Client: My target is a PEP-utilising enzyme mobile domain-containing protein from a Dehalococcoidia bacterium, possibly just one domain of it: MGQVAEPTEPKLEGDVASDKVLQGIGASRGVATGRARVILDLSEAANFHQGEILVCMMTVPPWTILFPKAEAVVTDTGSVLSNASIASREYGIPCVAATRNGTSLIKDDMLITVDGIEGTVTIED

My starting nanobody, numbered sequentially along the chain, is: QVQLVESGGGLVQPGGSLRLSCAASGFTISNYNMGWFRQDPGKEREFVAALVASTGTTAYADSVKGRFTISRDNAKNTLYLQMNNPKPEDTAVYYCARARGYGRVEVEEKYEYWGQGTQVTVSS

Folding the sequences together gives this model.
């Protein structure tokens, strides 16, 4: 039996199904753990450090200067064809897109696990 | 001293099953991302499976997904790889590894401690 994502989950809009899990689209396969860094504007790029997980609203091509440092990418919007999704696949790093509110629920320095296969981001603390 | 000791390897027929064990000492296994890798002679070591310490998230190489299962027993401080429906291409030395820290769990360079390996041979 195949699995189908059901849009009938009535209480999950904008919030995790539990306090710890955000659902999005698995845009680049792989699993990574790391400390989150929320970057809302590219002027904050200096705050993003090697080995962190990039959490942002979306990316456009100038943002890909951050990707060599990232262990994973999480975006609020986007599709499998968005800039963040394509760049993540090119760099071979996990990506979960379209979490809707990842930048508001995830805070700097939270330990998160990005599962680009299942399309989930799990917050550890 | 950190030590990882694999066991449970051997000869298995296609379609059978085998469970590998990795006994850990010198650290608490549930505090670290752990992985299984394998290597044929003359080839590079390849990723098989990983278990994220904090969430229990599992990752698998495409070639083994649906057939192999990684798990751990915290009371015994032991990591397992359950190998169901093995194929001749699964023949390799299997290594248990402990991650250095955070990062991509499929990447060999993220792992700092390694066991000696256990041979698995799937008859053709």
């Amino acid at each position: 039996m195949g699995q189908v994502a059901e849009p009938t989950e009535p209480k999950l809009e904008g919030d995790v199904a539990s306090d710890k899990v955000l659902q999005g689209i698995g845009a680049s396969r792989g699993v990574a753990t790391g400390r989150a860094r929320v970057i809302l504007d590219l002027s904050e790029a200096a705050n993003f450090h090697q080995g962190e997980i990039l959490v942002c609203m979306m990316t456009v091509p100038p943002w890909t200067i951050l990707f060599p440092k990232a262990e994973a990418v999480v975006t609020d919007t986007g599709s499998v064809l968005s800039n963040a999704s394509i760049a993540s696949r090119e760099y071979g790093i996990p990506c979960v897109a379209a979490t809707r509110n990842g930048t508001s629920l995830i805070k700097d320095d939270m330990l998160i696990t990005v599962d680009g296969i299942e399309g989930t981001v799990t917050i550890e603390d | 001293q950190v030590q990882l000791v694999e066991s449970g390897g051997g000869l298995v027929q296609p379609g059978g099953s085998l469970r590998l064990s990795c006994a850990a000492s010198g650290f608490t296994i549930s505090n670290y991302n752990m992985g299984w890798f394998r290597q044929d002679p003359g080839k590079e070591r390849e990723f098989v499976a990983a278990l994220v310490a904090s969430t229990g998230t599992t990752a698998y190489a495409d070639s083994v997904k649906g057939r192999f299962t990684i798990s751990r027993d915290n009371a015994k401080n032991t990591l397992y790889l359950q190998m169901n429906n093995p194929k001749p291409e699964d023949t390799a030395v299997y290594y248990c590894a402990r991650a250095r820290g955070y990062g991509r769990v499929e990447v060999e360079e993220k792992y700092e401690y390694w066991g000696q390996g256990t041979q698995v041979t799937v008859s053709s």

Where is the site?

Consultant: It spans the target's strand residues Val31 to Arg35, Leu111, Thr113 and Thr122, and loop residues including Arg29, Glu71 and Glu124. All structures and binding outcomes here are computed, not measured. Each mutant builds on the reference, the best design so far.

Client: The binder's CDR1 Asn33 hydrogen-bonds to the target's Thr33. Will N33S bind worse?

Consultant: Yes, far worse by prediction. No reliable pose emerges; serine may be too short to make that bond.

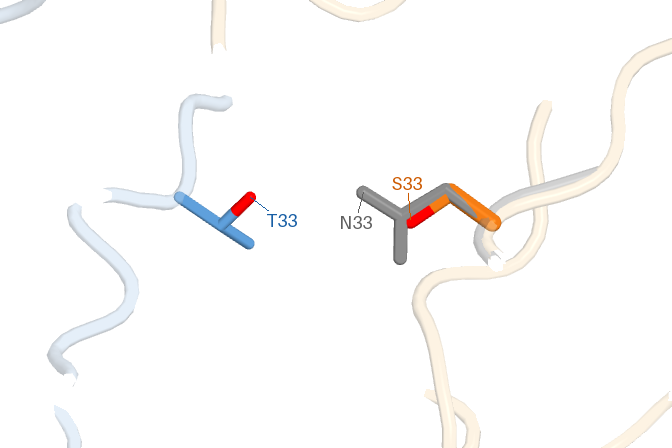
N33S overlaid on the reference pose near target Thr33, with the old side chain gray, the new orange and target residues blue. These views use one predicted model apiece and draw its polar contacts as dashes; the text counts only contacts that most of the models share.

Client: Ala99 in CDR3 has no stable target contact. Does A99S strengthen binding?

Consultant: No, predicted binding gets much weaker. Ser99 makes no contact either, but the pose shifts, gaining contacts with the target's Asp115 and Glu71 while losing some with Thr33 and Glu124. The hydroxyl may disturb the loop's shape.

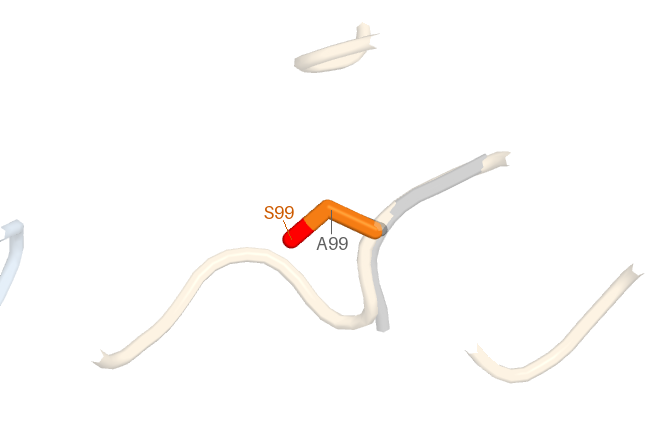
A99S, with the old binder overlaid on the new pose.

Client: Our CDR3 Glu106 rests against target Gly30 and hydrogen-bonds to Val31's backbone. Is E106M worth synthesizing for tighter binding?

Consultant: No, it is expected to bind far worse, with no dependable pose. Methionine probably cannot replace that polar contact.

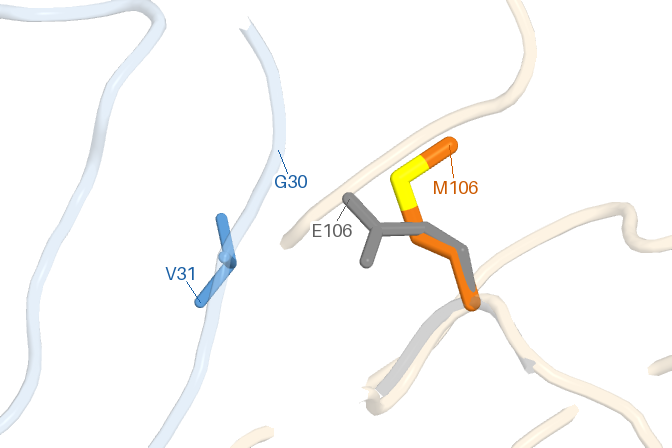
E106M overlaid on the reference pose near target Gly30 and Val31.

Client: Asn31 in CDR1 makes no lasting target contact. Is binding preserved with N31S?

Consultant: Preserved and improved, the predictions say, so this becomes the reference. Ser31 also stays off the target, leaving the gain unexplained.

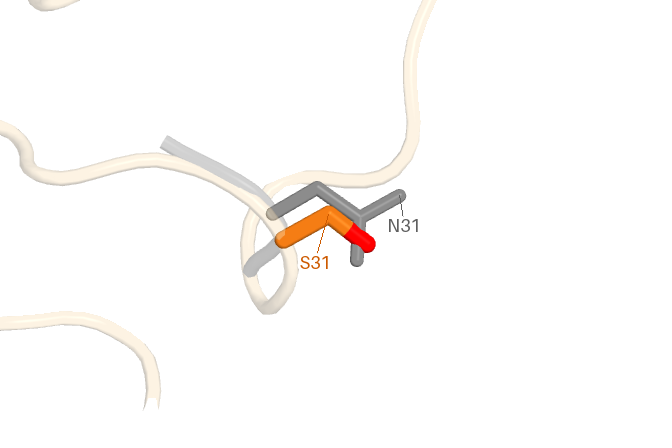
Close-up of N31S in the binder.

Client: In CDR2, Ala53 has no steady contact and Thr57 leans on target Thr113. Do A53G and T57I together improve complementarity?

Consultant: Yes, predicted binding improves, and both carry forward. Gly53 makes no contact, Ile57 still meets Thr113, and our Thr55 leaves target Thr122. Isoleucine may offer better nonpolar packing, but neither mutation can be credited alone.

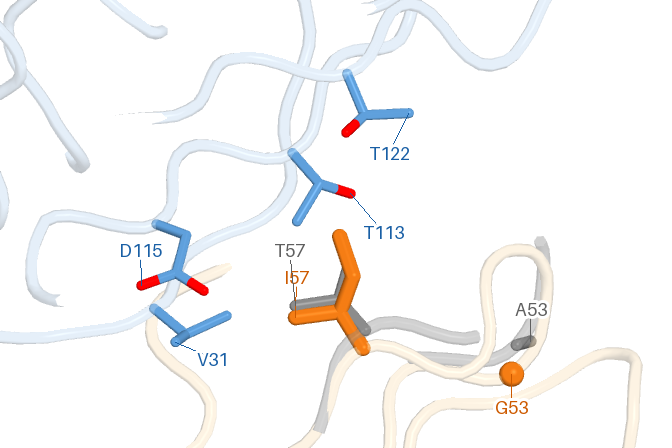
T57I, from the A53G/T57I mutant, near target Val31, Thr113 and Asp115.

Client: Our Thr55 lies against target Glu124. Will T55N bind worse?

Consultant: No, it is predicted to bind better and becomes the reference. Asn55 keeps that packing and hydrogen-bonds to the target's Thr113 and Glu124. Its amide, both donor and acceptor, seems suited to bridging them.

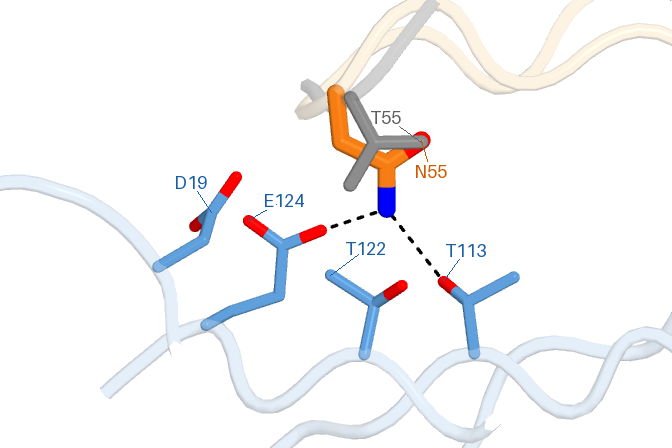
T55N near target Thr113 and Glu124.

Client: Asn55 makes that bridge, while our CDR3 Tyr102 covers target Gly34 and Leu111 and hydrogen-bonds to Arg35. Does N55R with Y102E tighten the hold?

Consultant: No, modelled binding weakens. Glu102 keeps the packing and forms a salt bridge with Arg35, but Arg55 moves to the target's Val21, Thr120 and Thr122. Some contacts with target Thr33 and Thr113 also vanish. Losing the Asn55 bridge may be the cost, though either mutation could be responsible.

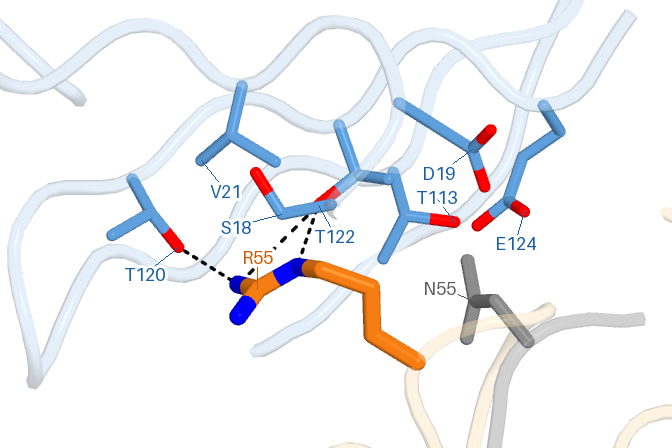
N55R, from the N55R/Y102E mutant, near target Val21, Thr120 and Thr122.

Client: Our Arg104 forms a salt bridge and backbone hydrogen bond with target Glu71, bonds to Gly92's backbone, and lies against Ile93 and Pro94. Is R104F worth making?

Consultant: No, it probably binds far worse; no credible pose is predicted. Phenylalanine could supply packing, but neither the charge nor the side-chain hydrogen bonds.

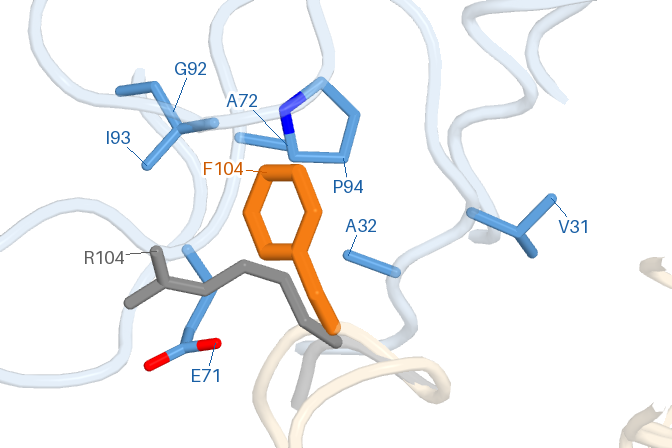
R104F overlaid on the reference pose near target Glu71, Gly92, Ile93 and Pro94.

Client: Back to Asn55, bonded to target Thr113 and Glu124. Does N55H preserve binding?

Consultant: No, predicted binding is reduced. His55 keeps Glu124 but swaps Thr113 for target Asp19, and our Val52 loses target Thr33. The ring apparently fits the gap less well than the amide.

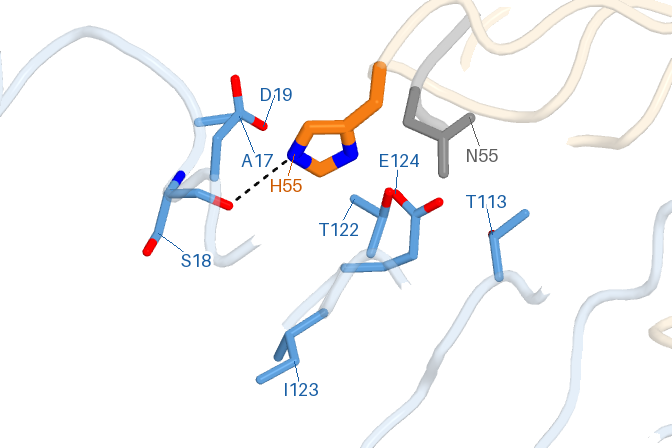
N55H near target Asp19, Thr113 and Glu124.

Client: Our CDR3 Lys110 forms a salt bridge with target Glu71. Does K110Y improve the fit?

Consultant: No, computed binding worsens. Tyr110 touches and hydrogen-bonds to Glu71, but likely cannot make up for the lost charge. Our Lys65 also ends up near the like-charged target Arg29.

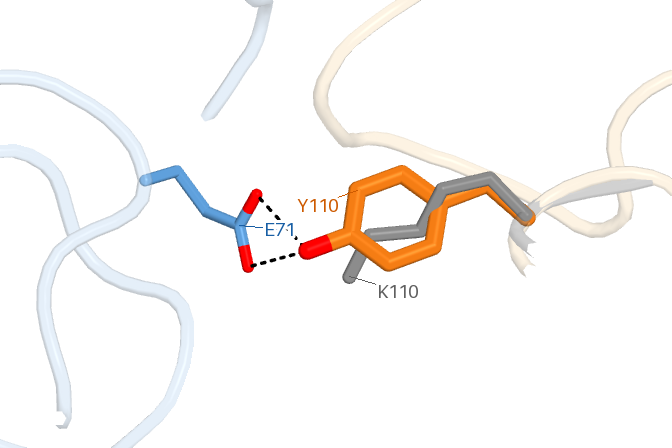
K110Y beside target Glu71.

Client: Is N55G, which removes the side chain bridging target Thr113 and Glu124, going to bind worse?

Consultant: Yes, much worse in the model. Gly55 holds no steady contact, our Ser54 loses its bond to Glu124, and packing against target Thr33 and Gly30 is lost. Asn55 may therefore also steady the surrounding interface.

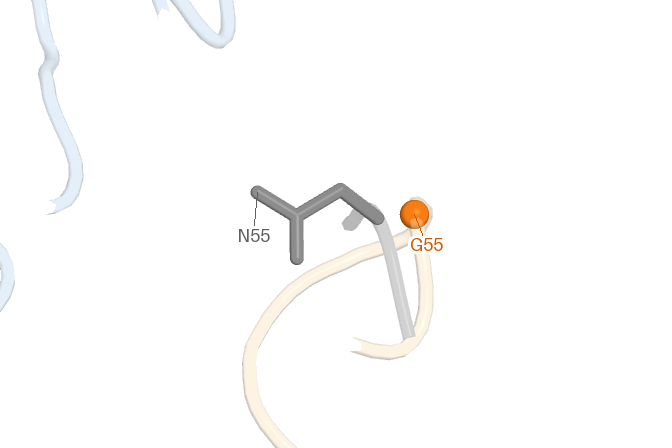
N55G, with the old binder overlaid on the new pose.

Client: Our Gly103 hydrogen-bonds through its backbone to target Thr33. Does G103Y strengthen binding?

Consultant: No, predicted binding falls sharply, with no trustworthy pose. Such close backbone pairing probably leaves no room for a ring.

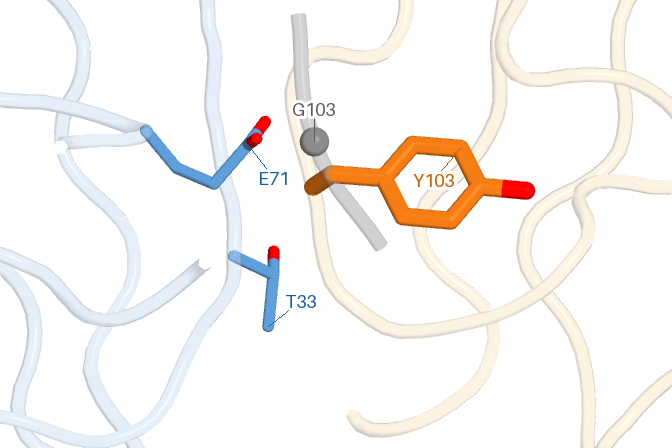
G103Y near target Thr33 and Glu71.

Client: Gly103 pairs with target Thr33, and Glu106 contacts Gly30 and Val31. Is G103S with E106A worth synthesizing?

Consultant: No, it is expected to bind far worse and finds no convincing pose. Serine may crowd the pairing and alanine lacks the polar group, but their effects cannot be separated.

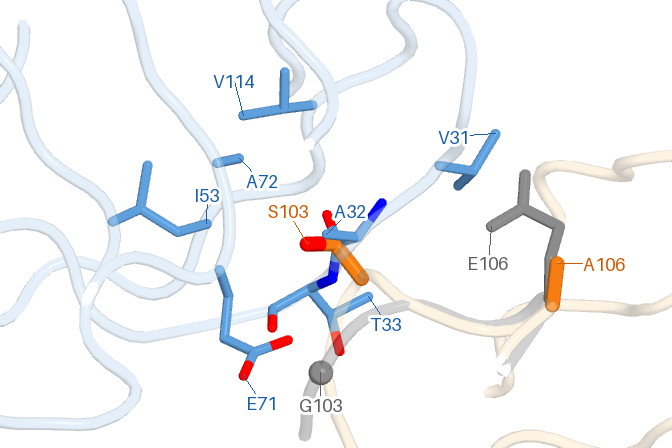
G103S and E106A overlaid on the reference pose near target Val31, Ala32 and Thr33.

Client: Our Ile57 touches target Val31 and Thr113, and Glu106 meets Gly30 and Val31's backbone. Is binding preserved with I57V plus E106Q?

Consultant: Yes, essentially preserved by prediction, so the reference stays. Both new residues keep those contacts, and our Asn55 now brushes target Thr122. This suggests position 106 needs hydrogen bonding more than charge.

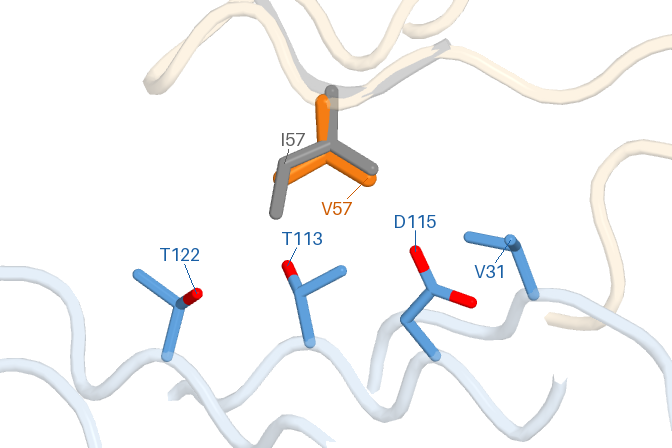
I57V, from the I57V/E106Q mutant, near target Val31 and Thr113.

Client: Does G103L improve complementarity where our glycine pairs with target Thr33?

Consultant: No, predicted binding is far worse, without a reliable pose. Like tyrosine, leucine presumably obstructs the close approach or distorts the loop.

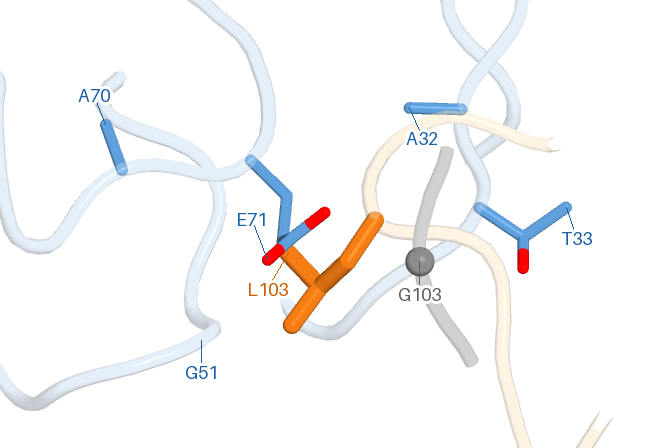
G103L overlaid on the reference pose near target Ala32, Thr33 and Glu71.

Client: Will E106F, replacing our contact with target Gly30 and Val31's backbone, bind worse?

Consultant: Yes, far worse by computation, and no pose is dependable. As with methionine, a nonpolar side chain seems a poor partner for exposed backbone.

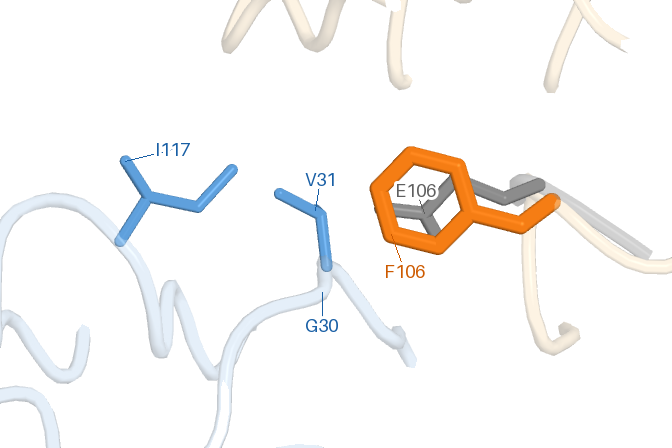
E106F overlaid on the reference pose near target Gly30, Val31 and Ile117.

Client: Our CDR2 Val52 sits against target Thr33, and Glu106 against Gly30 and Val31. Does V52I with E106Q strengthen the hold?

Consultant: No, predicted binding weakens. Ile52 still touches Thr33, Gln106 keeps the Val31 bond but loses Gly30, and our Lys65 approaches target Arg29. Since E106Q is tolerated alongside I57V, the bulkier Ile52 is a suspect, though it is never tested alone.

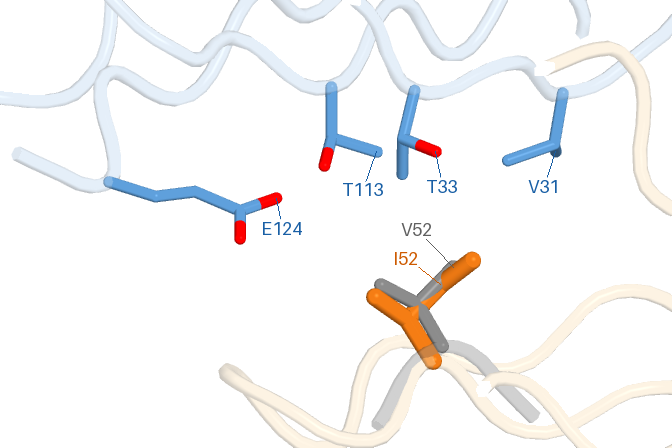
V52I, from the V52I/E106Q mutant, near target Val31, Thr33 and Thr113.

Client: Which design is best overall?

Consultant: The one carrying N31S, A53G, T55N and T57I, predicted to bind far better than the start, with a confidently modelled interface: QVQLVESGGGLVQPGGSLRLSCAASGFTISSYNMGWFRQDPGKEREFVAALVGSNGITAYADSVKGRFTISRDNAKNTLYLQMNNPKPEDTAVYYCARARGYGRVEVEEKYEYWGQGTQVTVSS

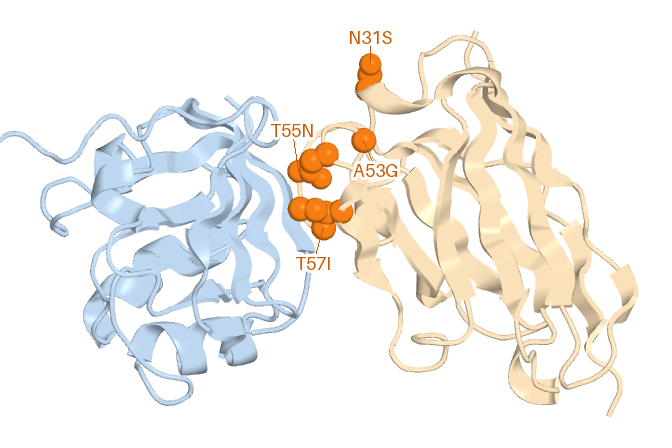
The final complex, with the target pale blue, the binder pale orange and the changed side chains as orange spheres.

Client: What does this target want from a binder?

Consultant: The predictions favor a CDR3 that pairs its backbone with the target's Val31 and Thr33, through the binder's Val105 and Gly103, with glycine kept at 103. They favor positive charges at binder positions 104 and 110 facing target Glu71, and glutamate, or perhaps glutamine, at 106 for the Val31 backbone.

In the binder's other loops, they favor Asn33 reaching target Thr33, Asn55 bridging Thr113 and Glu124, and branched nonpolar side chains at 52 and 57, with valine the safer choice at 52.

They disfavor bulk at 103, nonpolar residues at 106, aromatic replacements for the two positive charges, and glycine or larger side chains at 55. Serine at 33 or 99 is also disfavored, the latter showing that a residue can matter without touching the target.